# Changing an antibody Fv against a RelE/ParE family toxin

The target, a type II toxin-antitoxin system RelE/ParE family toxin from Bacteroidota: MRYKLIIQPEVFEDIQQGIDWYNSRQKGLGKRFFNAVQHEYKTLRVNPGFQVRYDEVKCLPVKKFPYMIHYYINEESKTVVIMGVINTYLNPSIWEKRTGKIN

The starting Fv: VH: EVKLVESGGGLVQPGGSRKLSCAASGFDFDLYNMAWVRQAPGKGPEWVAFILGVSDQPYYADTVTGRFTISRENAKNTLYLEMSSLRSEDTAMYYCARGDFDSFLSRILDYWGQGTSVTVSS VL: DVVMTQTPLSLPVSLGDQASISCRSSQSLNKSRGRRSLHWYLQKPGQSPKLLIYKVSNRFSGVPDRFSGSGSGTDFTLKISRVEAEDLGVYFCSQNKDFRATFGGGTKLEIK

Computed backbone of the complex, before any changes:
Amino acid sequence: MRYKLIIQPEVFEDIQQGIDWYNSRQKGLGKRFFNAVQHEYKTLRVNPGFQVRYDEVKCLPVKKFPYMIHYYINEESKTVVIMGVINTYLNPSIWEKRTGKIN
Amino acid sequence: EVKLVESGGGLVQPGGSRKLSCAASGFDFDLYNMAWVRQAPGKGPEWVAFILGVSDQPYYADTVTGRFTISRENAKNTLYLEMSSLRSEDTAMYYCARGDFDSFLSRILDYWGQGTSVTVSS
Amino acid sequence: DVVMTQTPLSLPVSLGDQASISCRSSQSLNKSRGRRSLHWYLQKPGQSPKLLIYKVSNRFSGVPDRFSGSGSGTDFTLKISRVEAEDLGVYFCSQNKDFRATFGGGTKLEIK
Repeated sequence: MRYKLIIQPEVFEDIQQGIDWYNSRQKGLGKRFFNAVQHEYKTLRVNPGFQVRYDEVKCLPVKKFPYMIHYYINEESKTVVIMGVINTYLNPSIWEKRTGKIN
Repeated sequence: EVKLVESGGGLVQPGGSRKLSCAASGFDFDLYNMAWVRQAPGKGPEWVAFILGVSDQPYYADTVTGRFTISRENAKNTLYLEMSSLRSEDTAMYYCARGDFDSFLSRILDYWGQGTSVTVSS
Repeated sequence: DVVMTQTPLSLPVSLGDQASISCRSSQSLNKSRGRRSLHWYLQKPGQSPKLLIYKVSNRFSGVPDRFSGSGSGTDFTLKISRVEAEDLGVYFCSQNKDFRATFGGGTKLEIK
């Protein structure tokens, strides 16, 4: 069974910032980053795990990049909601502001 | 080689419906955002709808919201546009276009198909 | 919401001439960090538009270096240093943000 995937507006900025940063380091590296994120989205549509707590925000590392995908699962609608694509070394307070939106 | 081939256009009466298809090849379709763009005779292009690759999240121009539905079948490498309640101002060449991955927010359209014509007249 | 205005509407040239096409946006495209930027497309007769320049000044793959883009804020320019026959057609500028893209009305580059 496939889950519906919903990407919140803040995540578009996260992805673009990552693309821009990696392209500034090496031509084509932004594409590798974007593809890595999109591959993780495919995994989440098929096997996002299980939502144990209503307010639980789950994390999935982006392979080969120091980024985490933050998400939760709405089991009623079979929907995975992407909350962030965030560099592992960012200030936790930014992440906490976004997770407050689910409660 | 990136290839996008539209089909399903034609003559339709006002208030009618039509479903356009775009067959994609030469790239990993489900990794790319896709768009429909239309161009009325003698005018510049007008973006109609956009759909994200893996998430299938759709976005629409105000001029078509509620009347058009963009969708995709990633397993078939096919993009669709279902049009309903068609009006004369919807008369245009309809192009399928691929979104550039580097500019997720800016929706740069790096490859376009040849287009399929939709004419809405009585 | 963002209106793109191109001038001139028609630009007659001789082969080998330098050509300059202007695009003005109704809102500033500065400070977008690449999220809102200006792109150029060429549509040859009977063909669909093809991407030419993206993010103001970057040439797309296969685009000759006689094409250059410049500008900032609300005013943008596409220059062709020596016009060739394959350059004839209609040029469109575009900008986009999150869920909207808007295009200019076009500039037809044609032989005098």

The site comprised a helical face, spanning F12 to N23 and G30 to R45, and the strand residues L5, I6 and I7. Binder residues carry H: (heavy) or L: (light) and are numbered sequentially along each chain; target residues have no prefix. All structures and outcomes here were computed, not measured.

## 1. H:V54->Y

In CDR-H2, H:V54 packed against Q38, Y41, K42 and R45. The prediction was that the change hurt binding. No reliable pose emerged, but tyrosine may have been too bulky for this enclosed spot. Valine stayed.

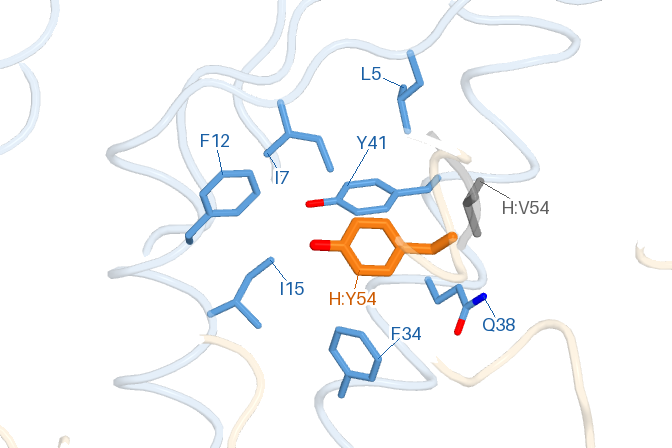
H:V54->Y near F34, Q38 and Y41, with the old side chain gray, the new one orange and target residues blue. Throughout, dashed lines are the polar contacts of just the one model drawn; a bond that most other predictions lack is treated as absent in the text.

## 2. H:L31->T + H:D102->G

H:L31 in CDR-H1 touched Q38, and H:D102 in CDR-H3 made a backbone hydrogen bond to Q16. The pair seemed to hurt predicted binding badly and was dropped. The mutant could not be placed confidently; lost packing or a loop loosened by glycine could have been responsible.

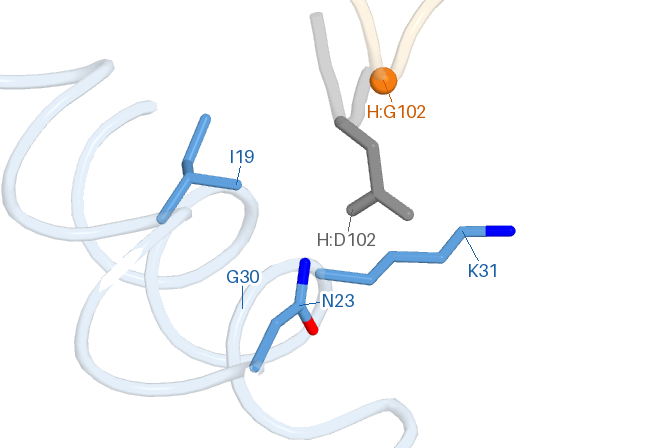
H:D102->G near I19, N23, G30 and K31.

## 3. H:L31->Y + H:F104->Y

H:L31 reached only Q38, while H:F104 in CDR-H3 lay against F12, I15 and F34. Predicted binding was better than that of the starting Fv, so this mutant became the working design. H:Y31 spread across N35, Q38, H39 and K42. H:Y104 kept the hydrophobic contacts, though its backbone hydrogen bond to Q16 was absent from this model. The broader coverage at H:31 plausibly helped, but this pair could not apportion credit.

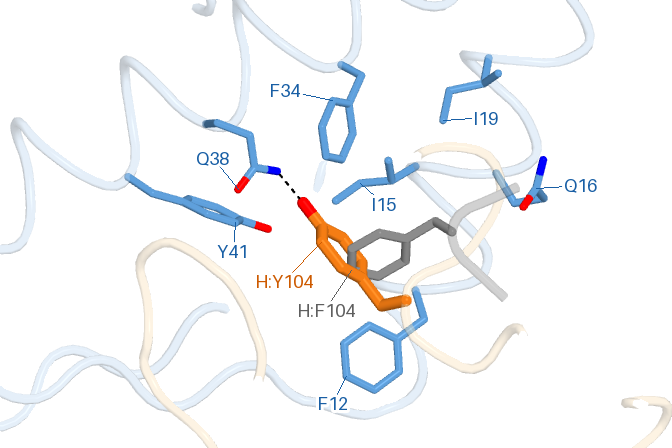
H:F104->Y among F12, I15, F34 and Q38.

## 4. H:I108->A

H:I108 in CDR-H3 had no consistent contact with the target. With alanine, the target was predicted to be held much more tightly, and the change was kept. H:A108 made no steady contact either, but H:Y32 now packed on F34, and H:D102 sat near the like-charged D20. These contacts hardly explained the gain; perhaps the smaller side chain let the loop settle differently.

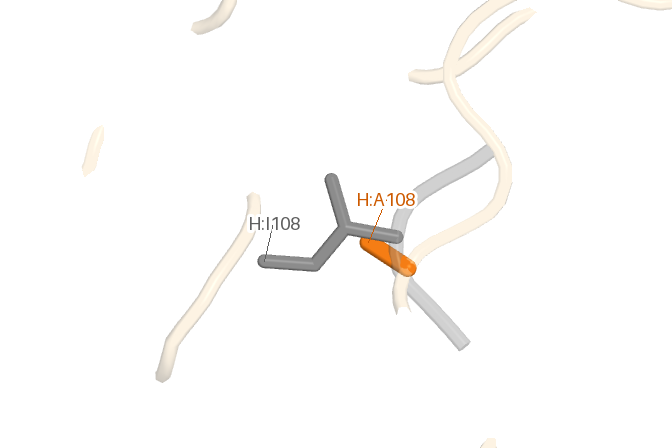
H:I108->A, with no target residue close enough to draw.

## 5. H:Y104->S + L:R33->K

H:Y104 covered F12, I15 and F34, with its backbone bond to Q16 present again, and L:R33 in CDR-L1 formed a salt bridge with E13. The models suggested severe harm to binding, and both changes were discarded. No dependable pose was found. Lysine preserved the charge, so losing the aromatic ring was the likelier, though unproven, cause.

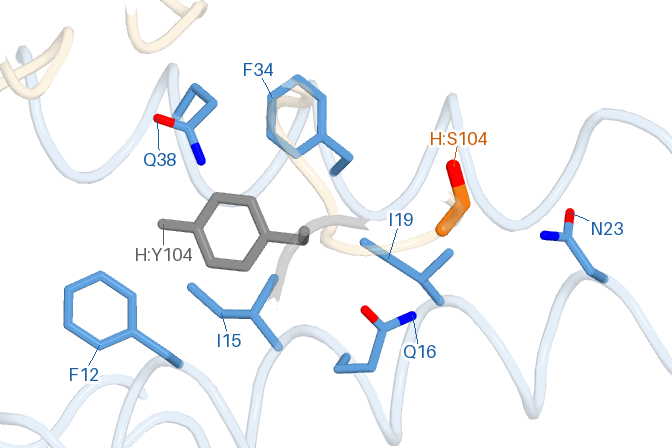
H:Y104->S near F12, I15 and F34, with the mutant laid onto the earlier design's pose.

## 6. H:Y32->G + H:S55->R

H:Y32 in CDR-H1 rested on F34, and H:S55 in CDR-H2 on the strand residues L5 and I7. These changes seemed to weaken predicted binding greatly and were rejected. The complex was too uncertain to read. Glycine removed a ring and arginine put a long, charged chain beside hydrophobic residues, so either could have been costly.

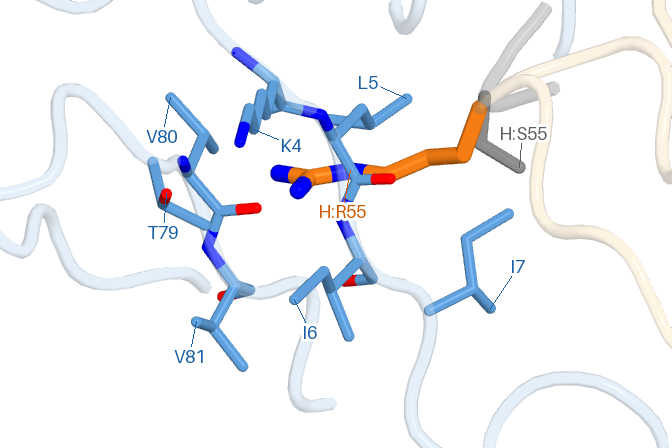
H:S55->R beside L5, I6 and I7, with the mutant laid onto the earlier design's pose.

## 7. H:D102->E

H:D102 hydrogen-bonded to Q16 and N23 but lay close to the acidic D20. Computed binding was on par with that of the working design, so aspartate remained. Glutamate kept both bonds and avoided D20, while the L:R33 salt bridge to E13 disappeared. Any relief from repulsion may have been offset.

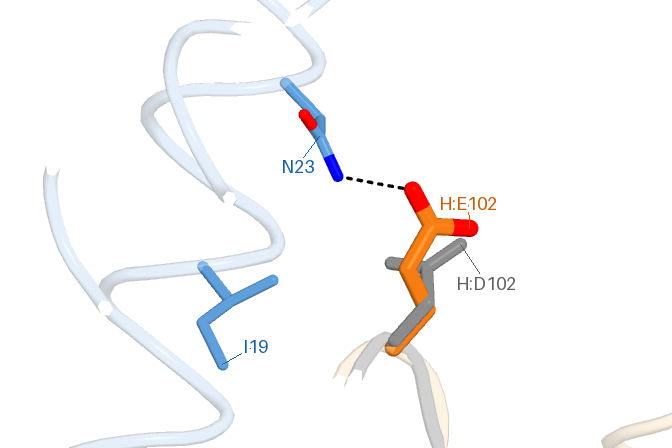
H:D102->E near I19 and N23.

## 8. H:Y32->S + H:L52->F

H:Y32 packed on F34, and H:L52 in CDR-H2 on F12. If these changes were adopted, the target was expected to be held far more weakly, so they were not. H:S32 made no lasting contact. H:F52 still met F12, but H:F101 lost I19 and H:V54 lost its packing on R45, despite new contacts elsewhere. Removing one ring, crowding from the other, or both could account for this.

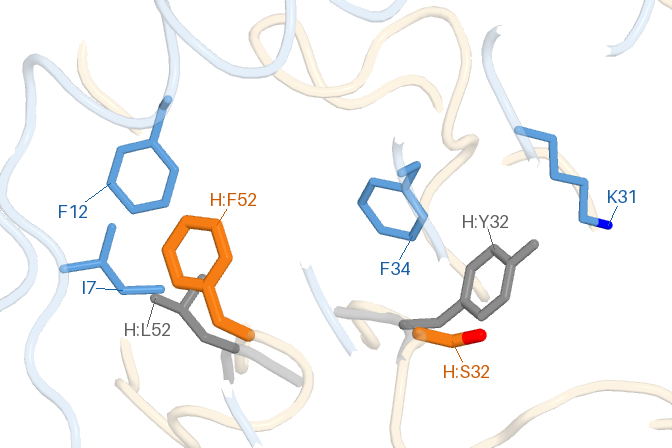
H:Y32->S + H:L52->F with I7, F12, K31 and F34.

## 9. H:R107->F

H:R107 in CDR-H3 only grazed F12. The change appeared not to matter for predicted binding and was left out. Phenylalanine found no steady partner, suggesting that this position contributed little directly.

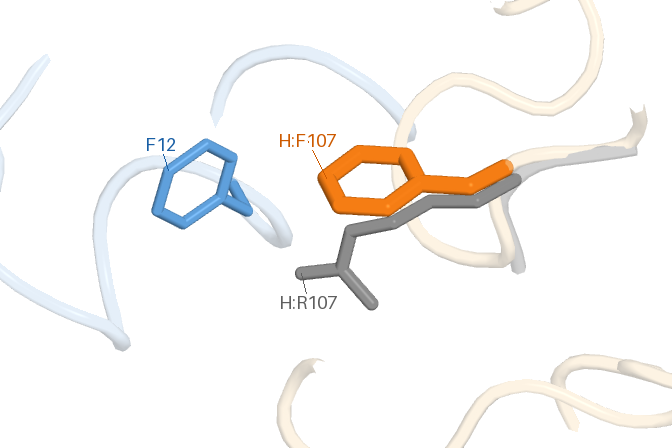
H:R107->F near F12.

## 10. H:D56->M

H:D56 in CDR-H2 formed a salt bridge with R45. The change seemed to hurt badly in the prediction, and aspartate was retained. Although no trustworthy pose resulted, neutral methionine could not have replaced the charge pairing, which probably helped anchor this loop.

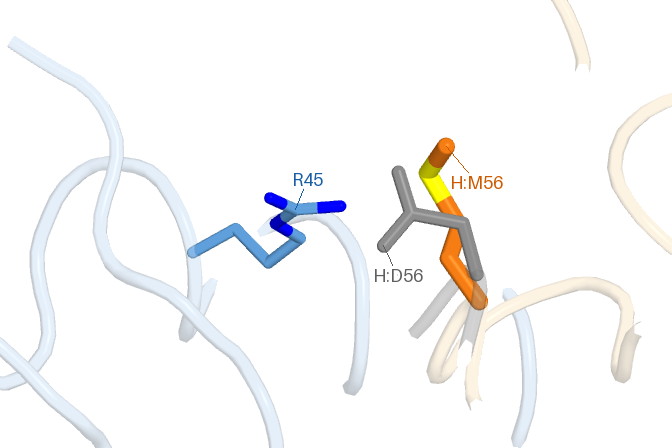
H:D56->M beside R45, with the mutant laid onto the earlier design's pose.

## 11. H:Y31->L

In the working design, H:Y31 lay across F34, N35 and Q38. Modelled binding after this reversion was far worse, so tyrosine stayed. Leucine reached only Q38, and neighboring H:Y32 traded its packing on F34 for a hydrogen bond to K31. This single change isolated the value of H:Y31, whose broad ring probably covered the helix better.

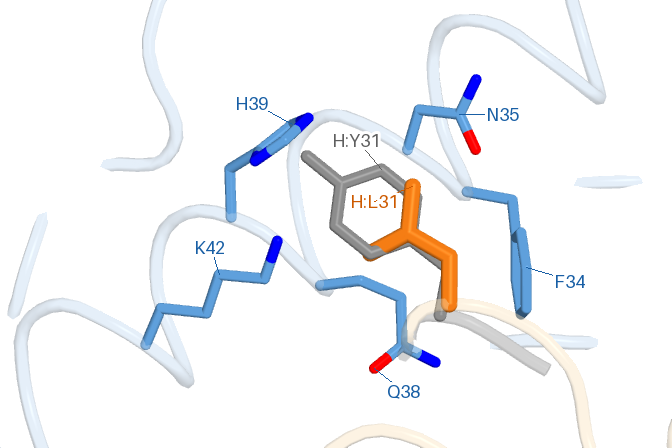
H:Y31->L facing F34, N35, Q38, H39 and K42.

## 12. H:Y31->D + H:R107->L

H:Y31 packed on F34, N35 and Q38, whereas H:R107 just brushed F12. With both replaced, the target was predicted to be held more weakly, and the mutant was set aside. H:D31 gained a salt bridge with K42 and a backbone hydrogen bond to Q38, while H:L107 had no stable contact. Since H:107 had tolerated phenylalanine, the likely explanation was that these polar bonds did not repay the lost ring.

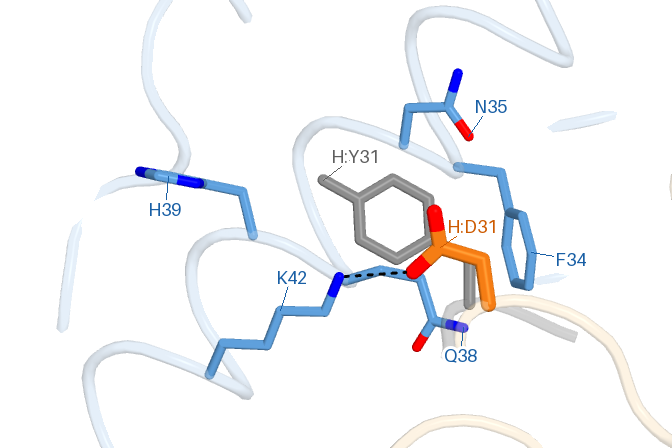
H:Y31->D facing F34, N35, Q38, H39 and K42.

## 13. H:S55->D

H:S55 sat against L5 and I7. The computed verdict was a large loss of binding, and serine was kept. There was no credible pose to inspect, but a charge may have been hard to accommodate against these hydrophobic residues, consistent with the earlier arginine mutant.

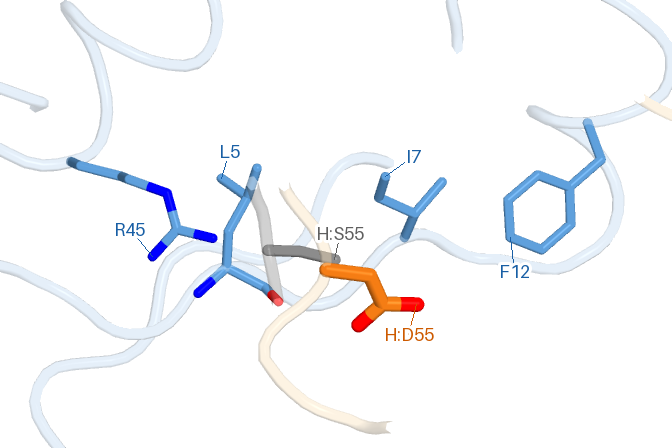
H:S55->D near L5, I7, F12 and R45.

## 14. H:V54->T + L:S32->Y

H:V54 packed on Y41, K42 and R45, and L:S32 in CDR-L1 scarcely reached E13. The pair seemed to reduce predicted binding and was not carried forward. Threonine hydrogen-bonded to Q38 but no longer packed on R45. L:Y32 stayed marginal, and L:R35 lost its salt bridge with E13. Either the added polarity at H:54 or a disturbed light-chain loop could have been the cause.

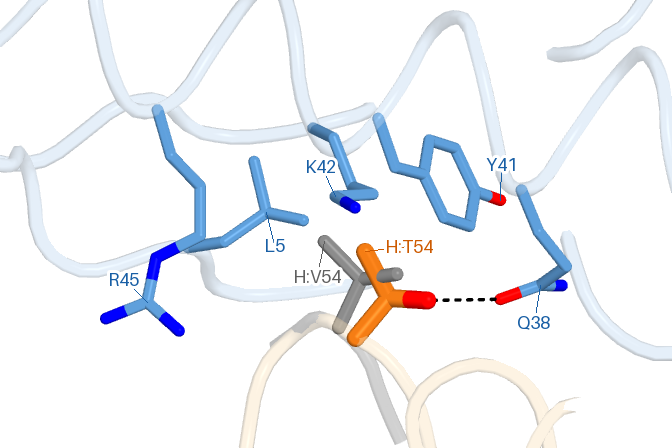
H:V54->T among L5, Q38, Y41, K42 and R45.

## 15. H:Y31->G + H:V54->F

H:Y31 covered F34, N35 and Q38, and H:V54 met Y41, K42 and R45. Predicted binding fell far below that of the working design, which stood unchanged. Glycine hardly touched the helix, and phenylalanine packed on Q38 and Y41. The salt bridges were rearranged: H:D56 lost R45, H:D30 moved from K42 to R45, and H:D28 picked up K42. Lost coverage and added bulk may both have shifted the loops.

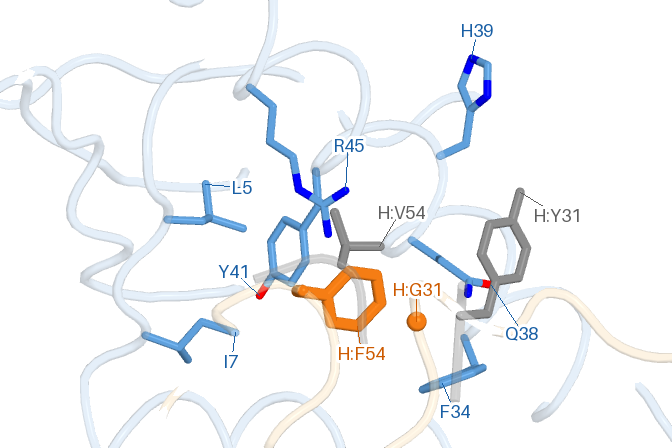
H:Y31->G + H:V54->F near F34, Q38, Y41 and R45.

## 16. H:L52->V + L:R35->Q

H:L52 touched F12, and L:R35 in CDR-L1 paired with E13. With these changes the target was expected to be held more tightly, and both were adopted. Valine kept the F12 contact, while glutamine hydrogen-bonded to D20 instead. H:Y31 added packing on H39 and a backbone bond to Q38, and H:V54 traded packing on R45 for Q38. The Fv may have seated better, though neither change was tested alone.

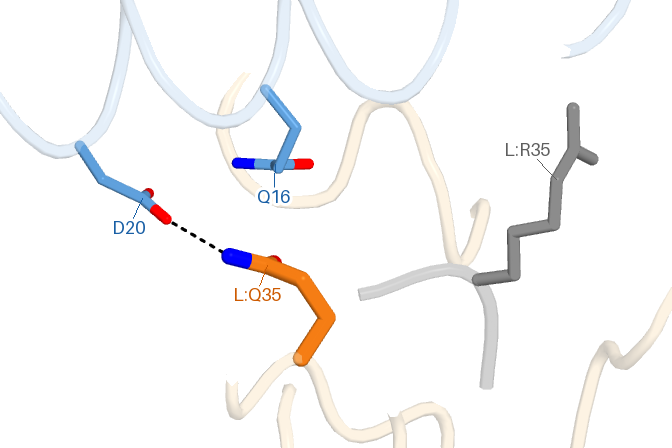
L:R35->Q with Q16 and D20, with the old binder laid onto the new pose.

## What this target wants from a binder

The best design carried H:L31->Y + H:L52->V + H:F104->Y + H:I108->A + L:R35->Q. It had a confidently modelled interface and was predicted to bind far better than the starting Fv.

Its sequence: VH: EVKLVESGGGLVQPGGSRKLSCAASGFDFDYYNMAWVRQAPGKGPEWVAFIVGVSDQPYYADTVTGRFTISRENAKNTLYLEMSSLRSEDTAMYYCARGDFDSYLSRALDYWGQGTSVTVSS VL: DVVMTQTPLSLPVSLGDQASISCRSSQSLNKSRGQRSLHWYLQKPGQSPKLLIYKVSNRFSGVPDRFSGSGSGTDFTLKISRVEAEDLGVYFCSQNKDFRATFGGGTKLEIK

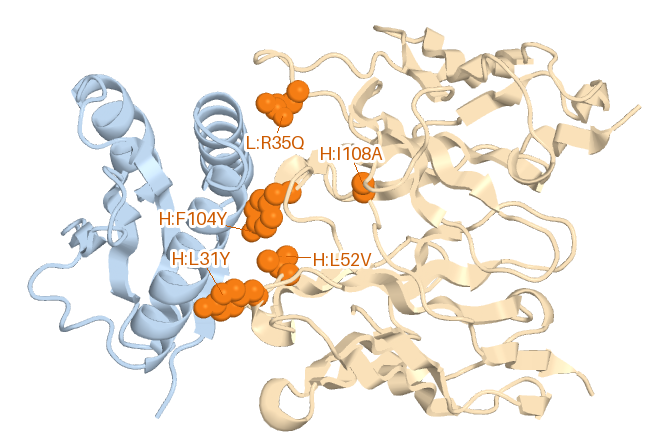
The final complex, with the target pale blue, the binder pale orange and side chains differing from the start as orange spheres.

The predictions favored aromatic coverage of the helical face around F34. Tyrosine at H:31, reaching from F34 to K42, had the clearest support. Rings at H:32 and H:104 also appeared useful, although they were removed only alongside other changes. H:F101 and H:L105 extended the packing to I19 and F12 but were never varied.

In CDR-H2, the models favored compact side chains: valine at H:52 against F12, valine at H:54 against Y41, and serine at H:55 against L5 and I7. At the edges, they favored aspartate at H:56 for R45, while H:D30 paired with K42 and L:K55 with D20. Salt bridges to E13 appeared dispensable, since the best design had none. Away from the target, alanine at H:108 was strongly preferred to isoleucine.

The predictions argued against large rings at H:54, charge at H:55, loss of the acid at H:56, and trading the interface tyrosines for smaller residues, even one that offered a new salt bridge.